Substitutions in a minibinder against an LprI family protein

The target was a lysozyme inhibitor LprI family protein from Bacillaceae.

Target sequence: MKKFDYLYENGITTEMKEGEGRRYEAWDAALNEIYAVLKKQLSTGEMNTLREKQREWITYRDQKAEAAWNESGQGTLSGLAIISSKVNSTKERCYQLVEQYMK

Starting binder: MNITEEIYEILMKLDEATIEEFAKIKKKAKKSGFIDDDDAVKFFLKELESWKKKLDKRKKKYEKKKEEKKE

Structure prediction before any mutation:
């Protein structure tokens, strides 16, 4: 019996997933705040372009999460891999938008 | 401080809070004796290293931008 049973029994994997869930919510909220600021700064045309790119980014985010799930191969890690991928993608998007549009 | 600087600093604070939370989880796993034998712990260690490196790069980039604004 490997030590993963101990981590599961002590709730460490559950704590990891709950923490990533909270982080995902925080980064998603930050992304929404950035969007609201950009909506005030960008022209209608620029904002329409950004909305289109954001839809494309959502598809990319979900595709990366699916790839992370496929690569995990493990039941206990699959949920963590999905959530962590979405957190990372959302964090990177926040920084990209700030660095690209808020000069 | 302008809106760009305020938002960027908020993002960096979110990154720092994440690093701190991962460090607490790592200490808890180490205290229980699981740190070196579990794929979940290895996953966290790789994520923690990646996030620290990226945060350091972003801090340097942010400091350079602040220097450029003084010109």
């Amino acid at each position: 019996m490997k030590k993963f049973d101990y981590l599961y029994e002590n709730g460490i994997t559950t704590e990891m997933k709950e923490g990533e869930g909270r982080r995902y919510e925080a980064w998603d909220a930050a992304l929404n705040e950035i969007y609201a600021v950009l909506k005030k700064q960008l022209s209608t045309g620029e904002m329409n372009t950004l909305r289109e790119k954001q839809r494309e980014w959502i598809t990319y985010r979900d595709q990366k999460a699916e790839a992370a799930w496929n690569e995990s191969g493990q039941g206990t890690l699959s949920g963590l891999a999905i959530i962590s991928s979405k957190v990372n993608s959302t964090k990177e998007r926040c920084y990209q938008l700030v660095e690209q549009y808020m000069k | 401080m302008n809106i760009t600087e305020e938002i960027y600093e908020i993002l960096m604070k979110l990154d720092e809070a994440t690093i701190e939370e991962f460090a607490k989880i790592k200490k808890k796993a180490k205290k229980s004796g699981f740190i070196d034998d579990d794929d979940a712990v290895k996953f966290f260690l790789k994520e923690l290293e990646s996030w620290k490196k990226k945060l350091d790069k972003r801090k340097k980039k942010y400091e350079k931008k602040k220097e450029e604004k003084k010109e």

All structures and effects described here were computed, with each design judged at its predicted interface, and none was measured.

The first design carried p.Tyr8Phe in the binder's first helix, where Tyr8 lay against target Tyr95, Val98 and Glu99 and hydrogen-bonded to the glutamate. The substitution was predicted to be neutral, and the starting binder remained the template. Phenylalanine kept Tyr95 and Val98 but lost Glu99, suggesting that the hydroxyl was dispensable.

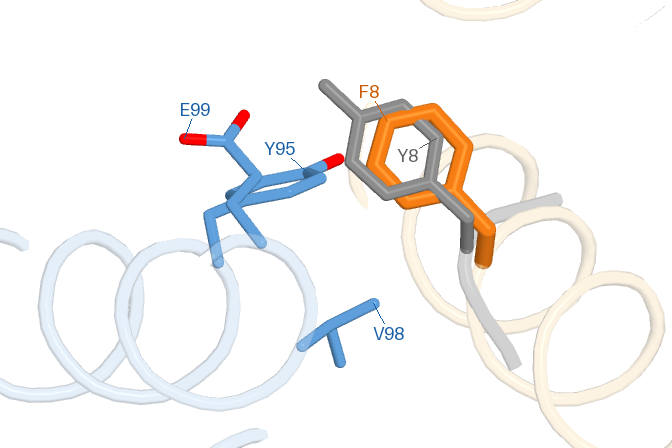
Binder p.Tyr8Phe, with the old side chain in gray, the new one in orange and target Tyr95, Val98 and Glu99 in blue. Dashes in these pictures mark polar contacts in a single prediction; the text goes by what most predictions agree on, which may be fewer bonds.

Further along that helix, p.Ala29Leu replaced an alanine that only grazed target Ile12. The modelled interface held steady, and the template was unchanged. Leucine did settle against Ile12, but binder Thr4 lost its hydrogen bond to the target's Met102 backbone, and binder Phe43 left target Leu80 and Ser84. Gain and losses may have cancelled.

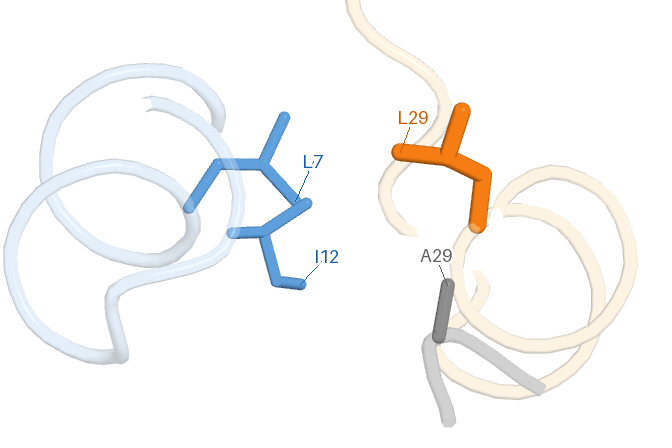
Binder p.Ala29Leu with target Leu7 and Ile12.

Next, p.Leu11Ala was paired with p.Ala40Lys. Leu11 nestled among target Trp27, Ile34, Cys94 and Tyr95, with a backbone hydrogen bond to Tyr95, while Ala40, in the second helix, brushed target Met16 and Leu77. The pair was predicted to be strongly deleterious and was dropped. No reliable binding mode emerged. Alanine could have left a hydrophobic pocket empty, or lysine could have forced a charge against a nonpolar surface.

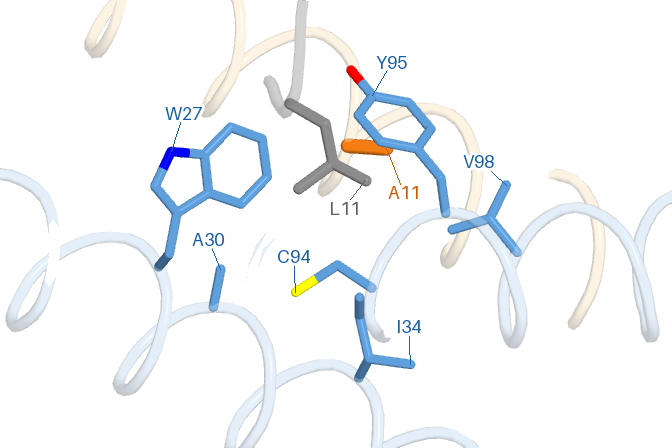
Binder p.Leu11Ala with target Trp27, Ile34, Cys94, Tyr95 and neighbours.

With p.Phe22Arg, the change fell on a first-helix ring resting against target Glu20 and Arg23. The modelled interface improved, and this design became the template. Arginine formed a salt bridge with Glu20 and hydrogen bonds to target Ser84 and Asn88, so a long, charged donor probably suited this polar patch better. Binder Thr18 also gained a hydrogen bond to target Trp27, although binder Glu21 lost its salt bridges to target Arg22 and Arg23.

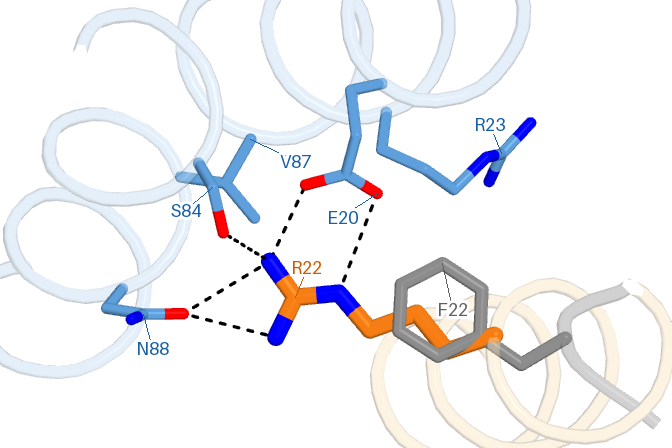
Binder p.Phe22Arg with target Glu20, Arg23, Ser84, Val87 and Asn88.

The substitution p.Ile7Phe enlarged a first-helix residue that contacted target Ile34, Val37 and Met102. It was predicted to be neutral and was not kept. The ring retained Ile34 and Val37, reached target Glu33 and Val98, and gave up Met102. This surface apparently accepted either hydrophobic shape.

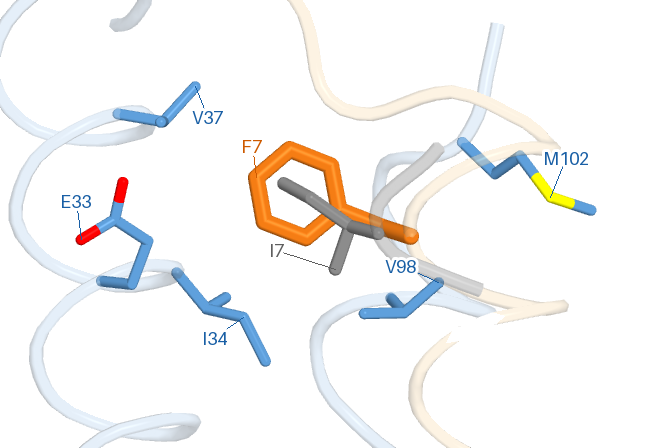
Binder p.Ile7Phe with target Glu33, Ile34, Val37, Val98 and Met102.

In the loop between the binder's helices, p.Asp37Asn removed the charge from a residue lying against target Phe4. The modelled interface was about as good as before, so the template stood. Asparagine found no consistent partner, which suggested that the Phe4 contact had contributed little.

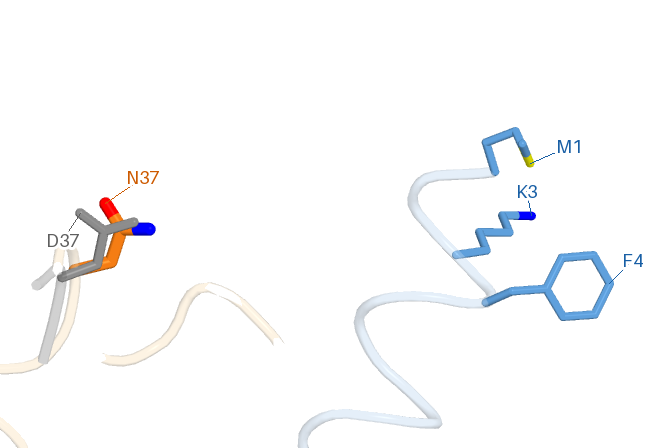
Binder p.Asp37Asn with target Met1, Lys3 and Phe4.

Another design combined p.Asp15Asn and p.Ile25Ala, both in the first helix. Asp15 sat against target Trp27, formed a salt bridge with Lys91 and hydrogen-bonded to Tyr95, while Ile25 covered target Met16. The modelled interface deteriorated sharply, and both were discarded. The binder could no longer be placed with confidence. Asparagine cannot form the ion pair and alanine offers much less nonpolar surface, so either or both might have been responsible.

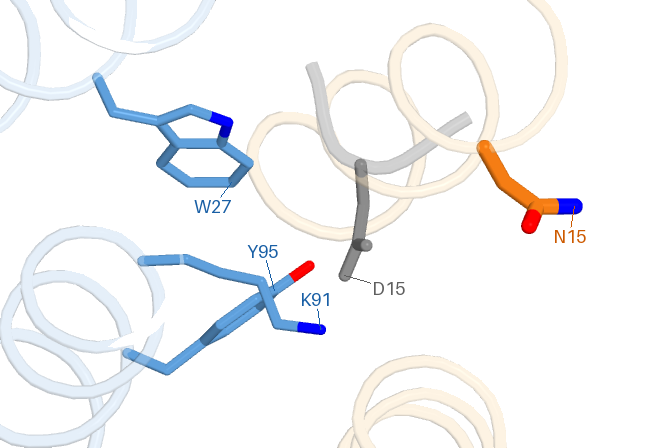
Binder p.Asp15Asn, overlaid on the template's pose, with target Trp27, Lys91 and Tyr95.

In the second helix, p.Glu47Lys reversed the charge of a residue that made only glancing contact with target Asn88. This was predicted to be strongly deleterious and was not adopted. Lysine's contact was just as slight, but binder Arg22 lost its hydrogen bond to Asn88, and binder Tyr8 and Phe44 lost packing against target Glu99 and Leu80, respectively. The direct contact explained little; an added positive charge near binder Arg22 and target Lys91 may have been unfavorable.

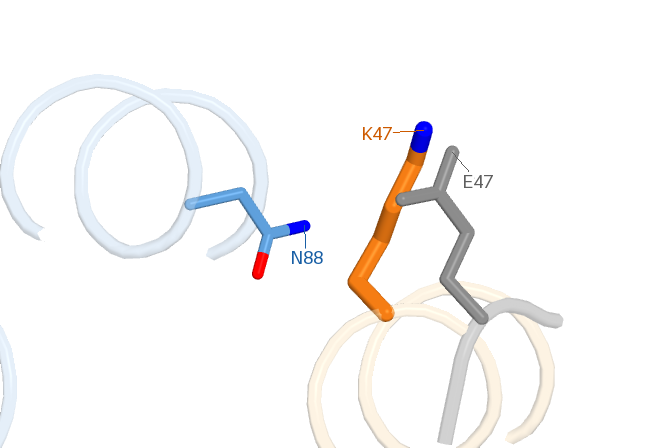
Binder p.Glu47Lys with target Asn88.

At the start of that helix, p.Asp38Ser shortened a side chain that leaned on target Leu77. The prediction was neutral, leaving the template as it was. Serine hardly reached Leu77, so neither that contact nor the negative charge seemed important.

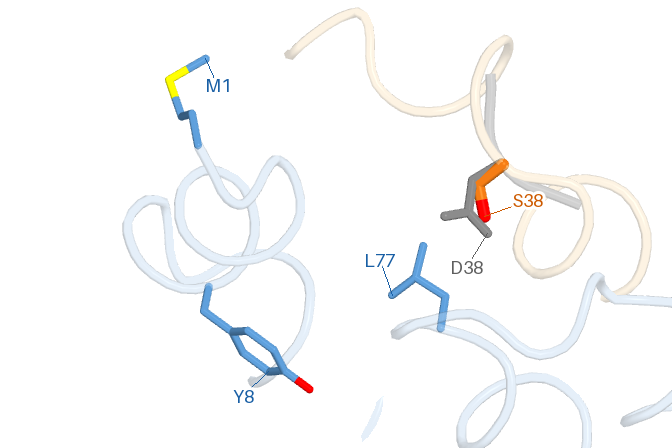
Binder p.Asp38Ser with target Met1, Tyr8 and Leu77.

Then p.Leu11Ile was tried with p.Asp38Gln. In this template Leu11 contacted target Ile34, Cys94, Tyr95 and Val98, and Asp38 still met target Leu77. The modelled interface deteriorated severely, and the pair was set aside. There was no dependable pose to inspect. Because position 38 had tolerated serine, suspicion fell on isoleucine, whose branch near the backbone might fit leucine's pocket poorly, but neither substitution was tested alone.

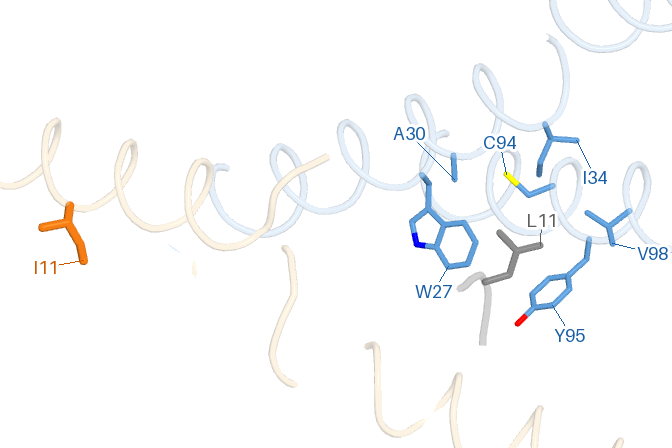
Binder p.Leu11Ile, overlaid on the template's pose, with target Trp27, Ile34, Cys94, Tyr95, Val98 and Ala30.

One residue along, p.Met12Gln altered a methionine that only skimmed target Tyr95. The substitution was predicted to be markedly deleterious, and methionine stayed. Glutamine skimmed Tyr95 in the same way, and the only contact lost was a distant one, between binder Phe44 and target Leu80. The contacts did not account for so large an effect.

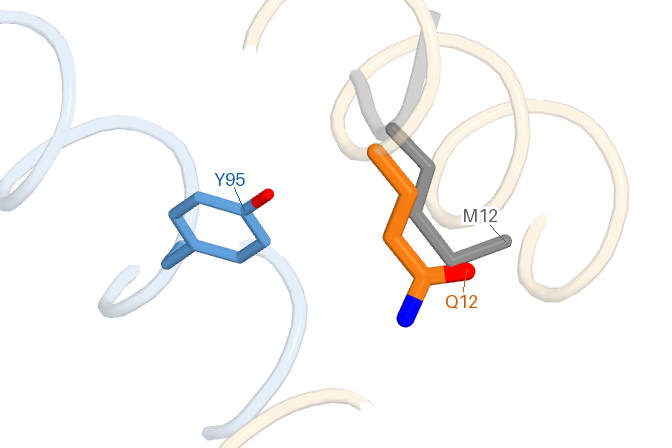
Binder p.Met12Gln with target Tyr95.

The design with p.Leu14Phe placed a ring where the first helix met target Ala26 and Trp27 through a leucine. The modelled interface deteriorated greatly, and the template was retained. No convincing complex was predicted. Leucine probably fitted closely against the target helix here, leaving too little room for a larger, rigid side chain.

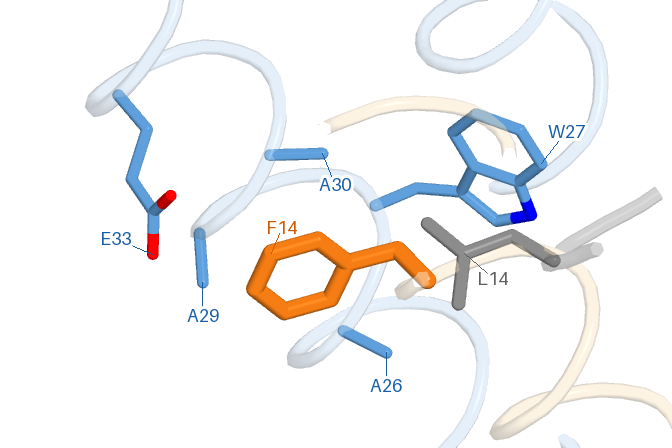
Binder p.Leu14Phe with target Ala26, Trp27, Ala29, Ala30 and Glu33.

Position 29 was revisited with p.Ala29Ser, the alanine now lying just within reach of target Ile12 and Met16. This was predicted to be neutral and was not carried forward. Serine kept only a faint contact with Met16, and polar contacts gained elsewhere brought no net benefit. With leucine also tolerated, the position appeared peripheral.

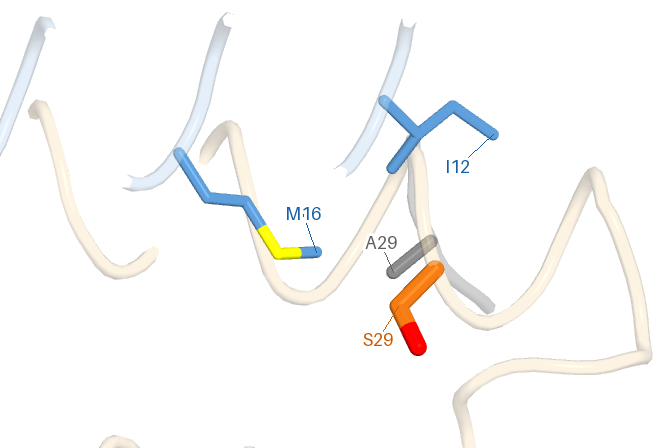
Binder p.Ala29Ser with target Ile12 and Met16.

The substitutions p.Asp38Leu and p.Trp51Asp came together in the second helix, where Asp38 contacted target Leu77 and Trp51 lay across target Asn88 and Lys91. The pair was predicted to be beneficial, and both entered the template. Leucine gave Leu77 a nonpolar partner, while the new aspartate formed a salt bridge with Lys91. Both made chemical sense, and the earlier neutral result at position 38 hinted at a larger role for the aspartate, but their contributions were never separated.

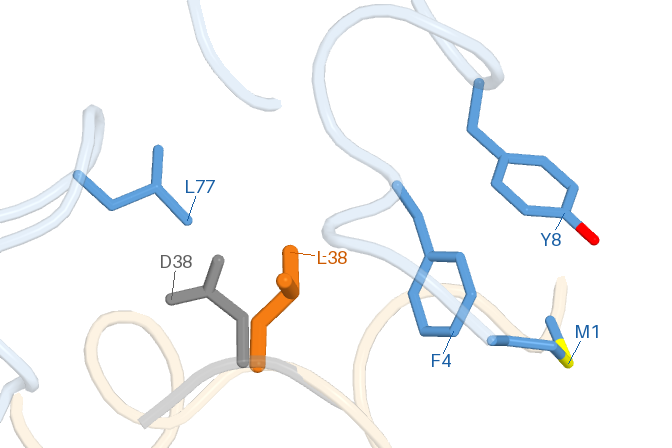
Binder p.Asp38Leu with target Met1, Phe4, Tyr8 and Leu77.

On this template, p.Leu14Pro was combined with p.Phe34Trp. Leu14 still rested on target Ala26 and Trp27, and Phe34, in the loop, lay against target Ile12. The modelled interface deteriorated drastically, and neither was kept. The binder's position became uncertain. Proline lacks the backbone NH that a helix needs and was the likelier cause, at a site that had also rejected phenylalanine, though the bulkier tryptophan could have contributed.

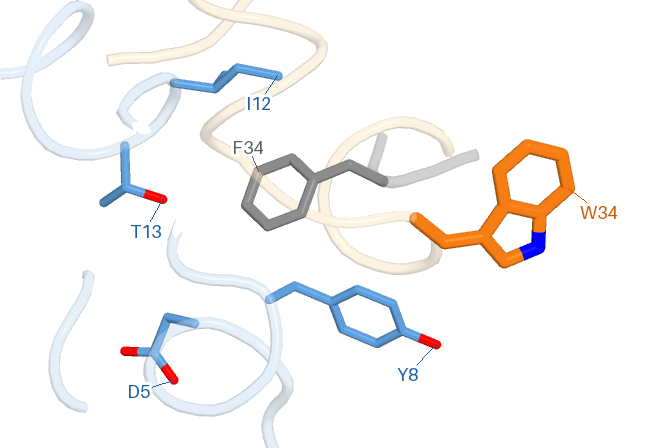
Binder p.Phe34Trp, overlaid on the template's pose, with target Asp5, Tyr8, Ile12 and Thr13.

Further down the second helix came p.Leu55Val with p.Arg58Phe. Leu55 made marginal contact with target Tyr95, whereas Arg58 lay against that ring and formed a salt bridge with target Glu99. The design was predicted to be strongly deleterious and was abandoned. Valine just reached target Lys91, and phenylalanine contacted Tyr95 and Glu99 with no charge to offer. Binder Tyr8 also lost its contacts with Glu99. Leaving that carboxylate without partners was a plausible cause, although an effect of valine could not be excluded.

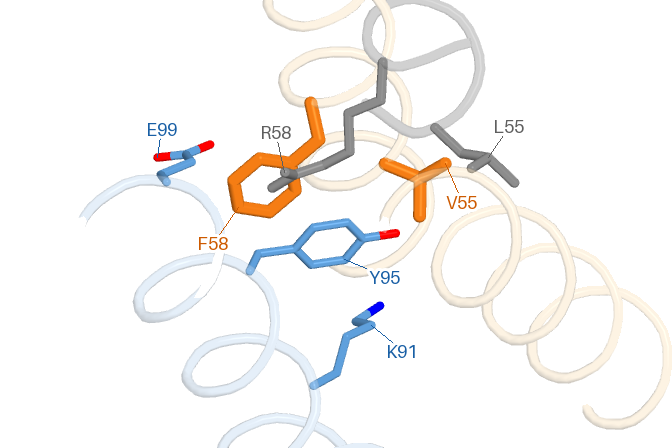
Binder p.Arg58Phe and p.Leu55Val with target Lys91, Tyr95 and Glu99.

The single substitution p.Arg58Glu replaced the same arginine, with its contacts to target Tyr95 and Glu99. Here too the modelled interface deteriorated badly, so arginine remained. Glutamate still touched Tyr95 but brought a like charge close to Glu99, and binder Tyr8 and Asp15 lost packing against Glu99 and Tyr95, respectively. Both variants at position 58 were consistent with this acidic stretch of the target preferring a positive partner.

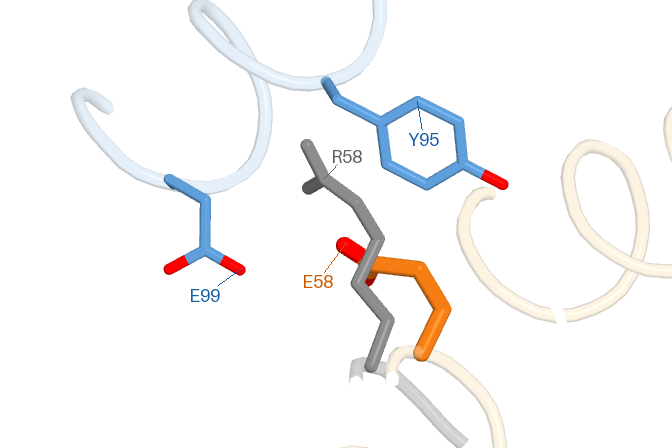
Binder p.Arg58Glu with target Tyr95 and Glu99.

Back in the first helix, p.Thr18Gln lengthened a residue that contacted target Arg23 and hydrogen-bonded to Trp27. The substitution was predicted to be beneficial and joined the template. Glutamine kept both interactions and also lay against the Trp27 ring, probably thanks to its longer reach. The pose shifted, so the benefit may not have been purely local. Binder Thr4 regained its hydrogen bond to the target's Met102 backbone, and binder Met12 closed onto target Tyr95. Among the losses, binder Arg22 released target Asn88, and binder Arg58 left target Glu99, pairing with Glu92 in the resulting model.

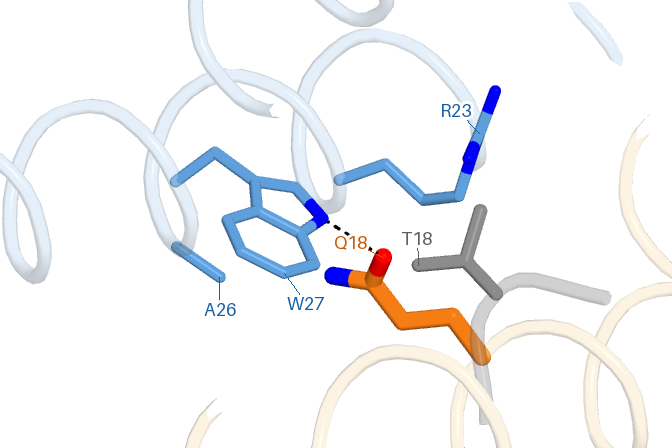
Binder p.Thr18Gln with target Arg23, Ala26 and Trp27.

That design was the best overall. It carried p.Thr18Gln, p.Phe22Arg, p.Asp38Leu and p.Trp51Asp, and its interface was confidently modelled and predicted to be far better than the starting one.

Final binder: MNITEEIYEILMKLDEAQIEERAKIKKKAKKSGFIDDLDAVKFFLKELESDKKKLDKRKKKYEKKKEEKKE

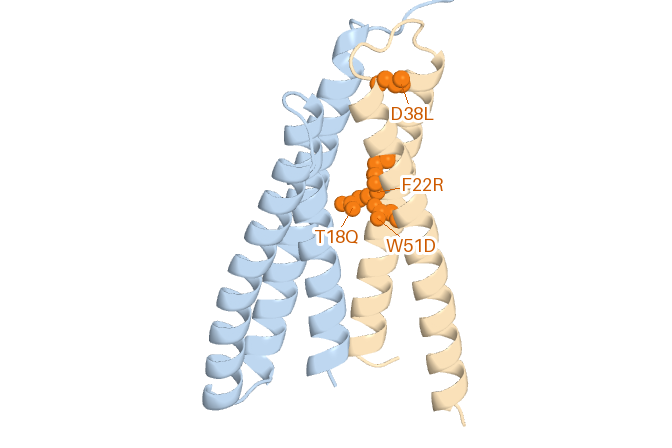
The final complex, with the target in pale blue, the binder in pale orange and the side chains that differ from the start as orange spheres.

Taken together, the predictions favored a closely fitting hydrophobic core on the binder's first helix: Leu11 among target Trp27, Ile34, Cys94 and Tyr95, Leu14 against target Ala26 and Trp27, and Met12 beside Tyr95. Every design that altered these fared much worse, although Leu11 was only changed alongside other residues. Binder positions 7 and 8 accepted phenylalanine, and positions 29, 37 and 38 were permissive. In the final model, binder Ile25, Val41 and Phe44 covered target Met16, and Phe43 met target Leu77 and Leu80, but none of these was tested alone.

Around that core, the predictions favored polar side chains matched to the target's charges. These were aspartates at binder positions 15 and 51 facing Lys91 (each assessed only in a pair), glutamate at 47 by Asn88, glutamine at 18 against Trp27, arginine at 22 for Glu20, and arginine at 58 for Glu92 or Glu99. They argued against reshaping Leu11, putting a ring or proline at 14, replacing Met12 with glutamine, placing a positive charge at 47, or removing the one at 58.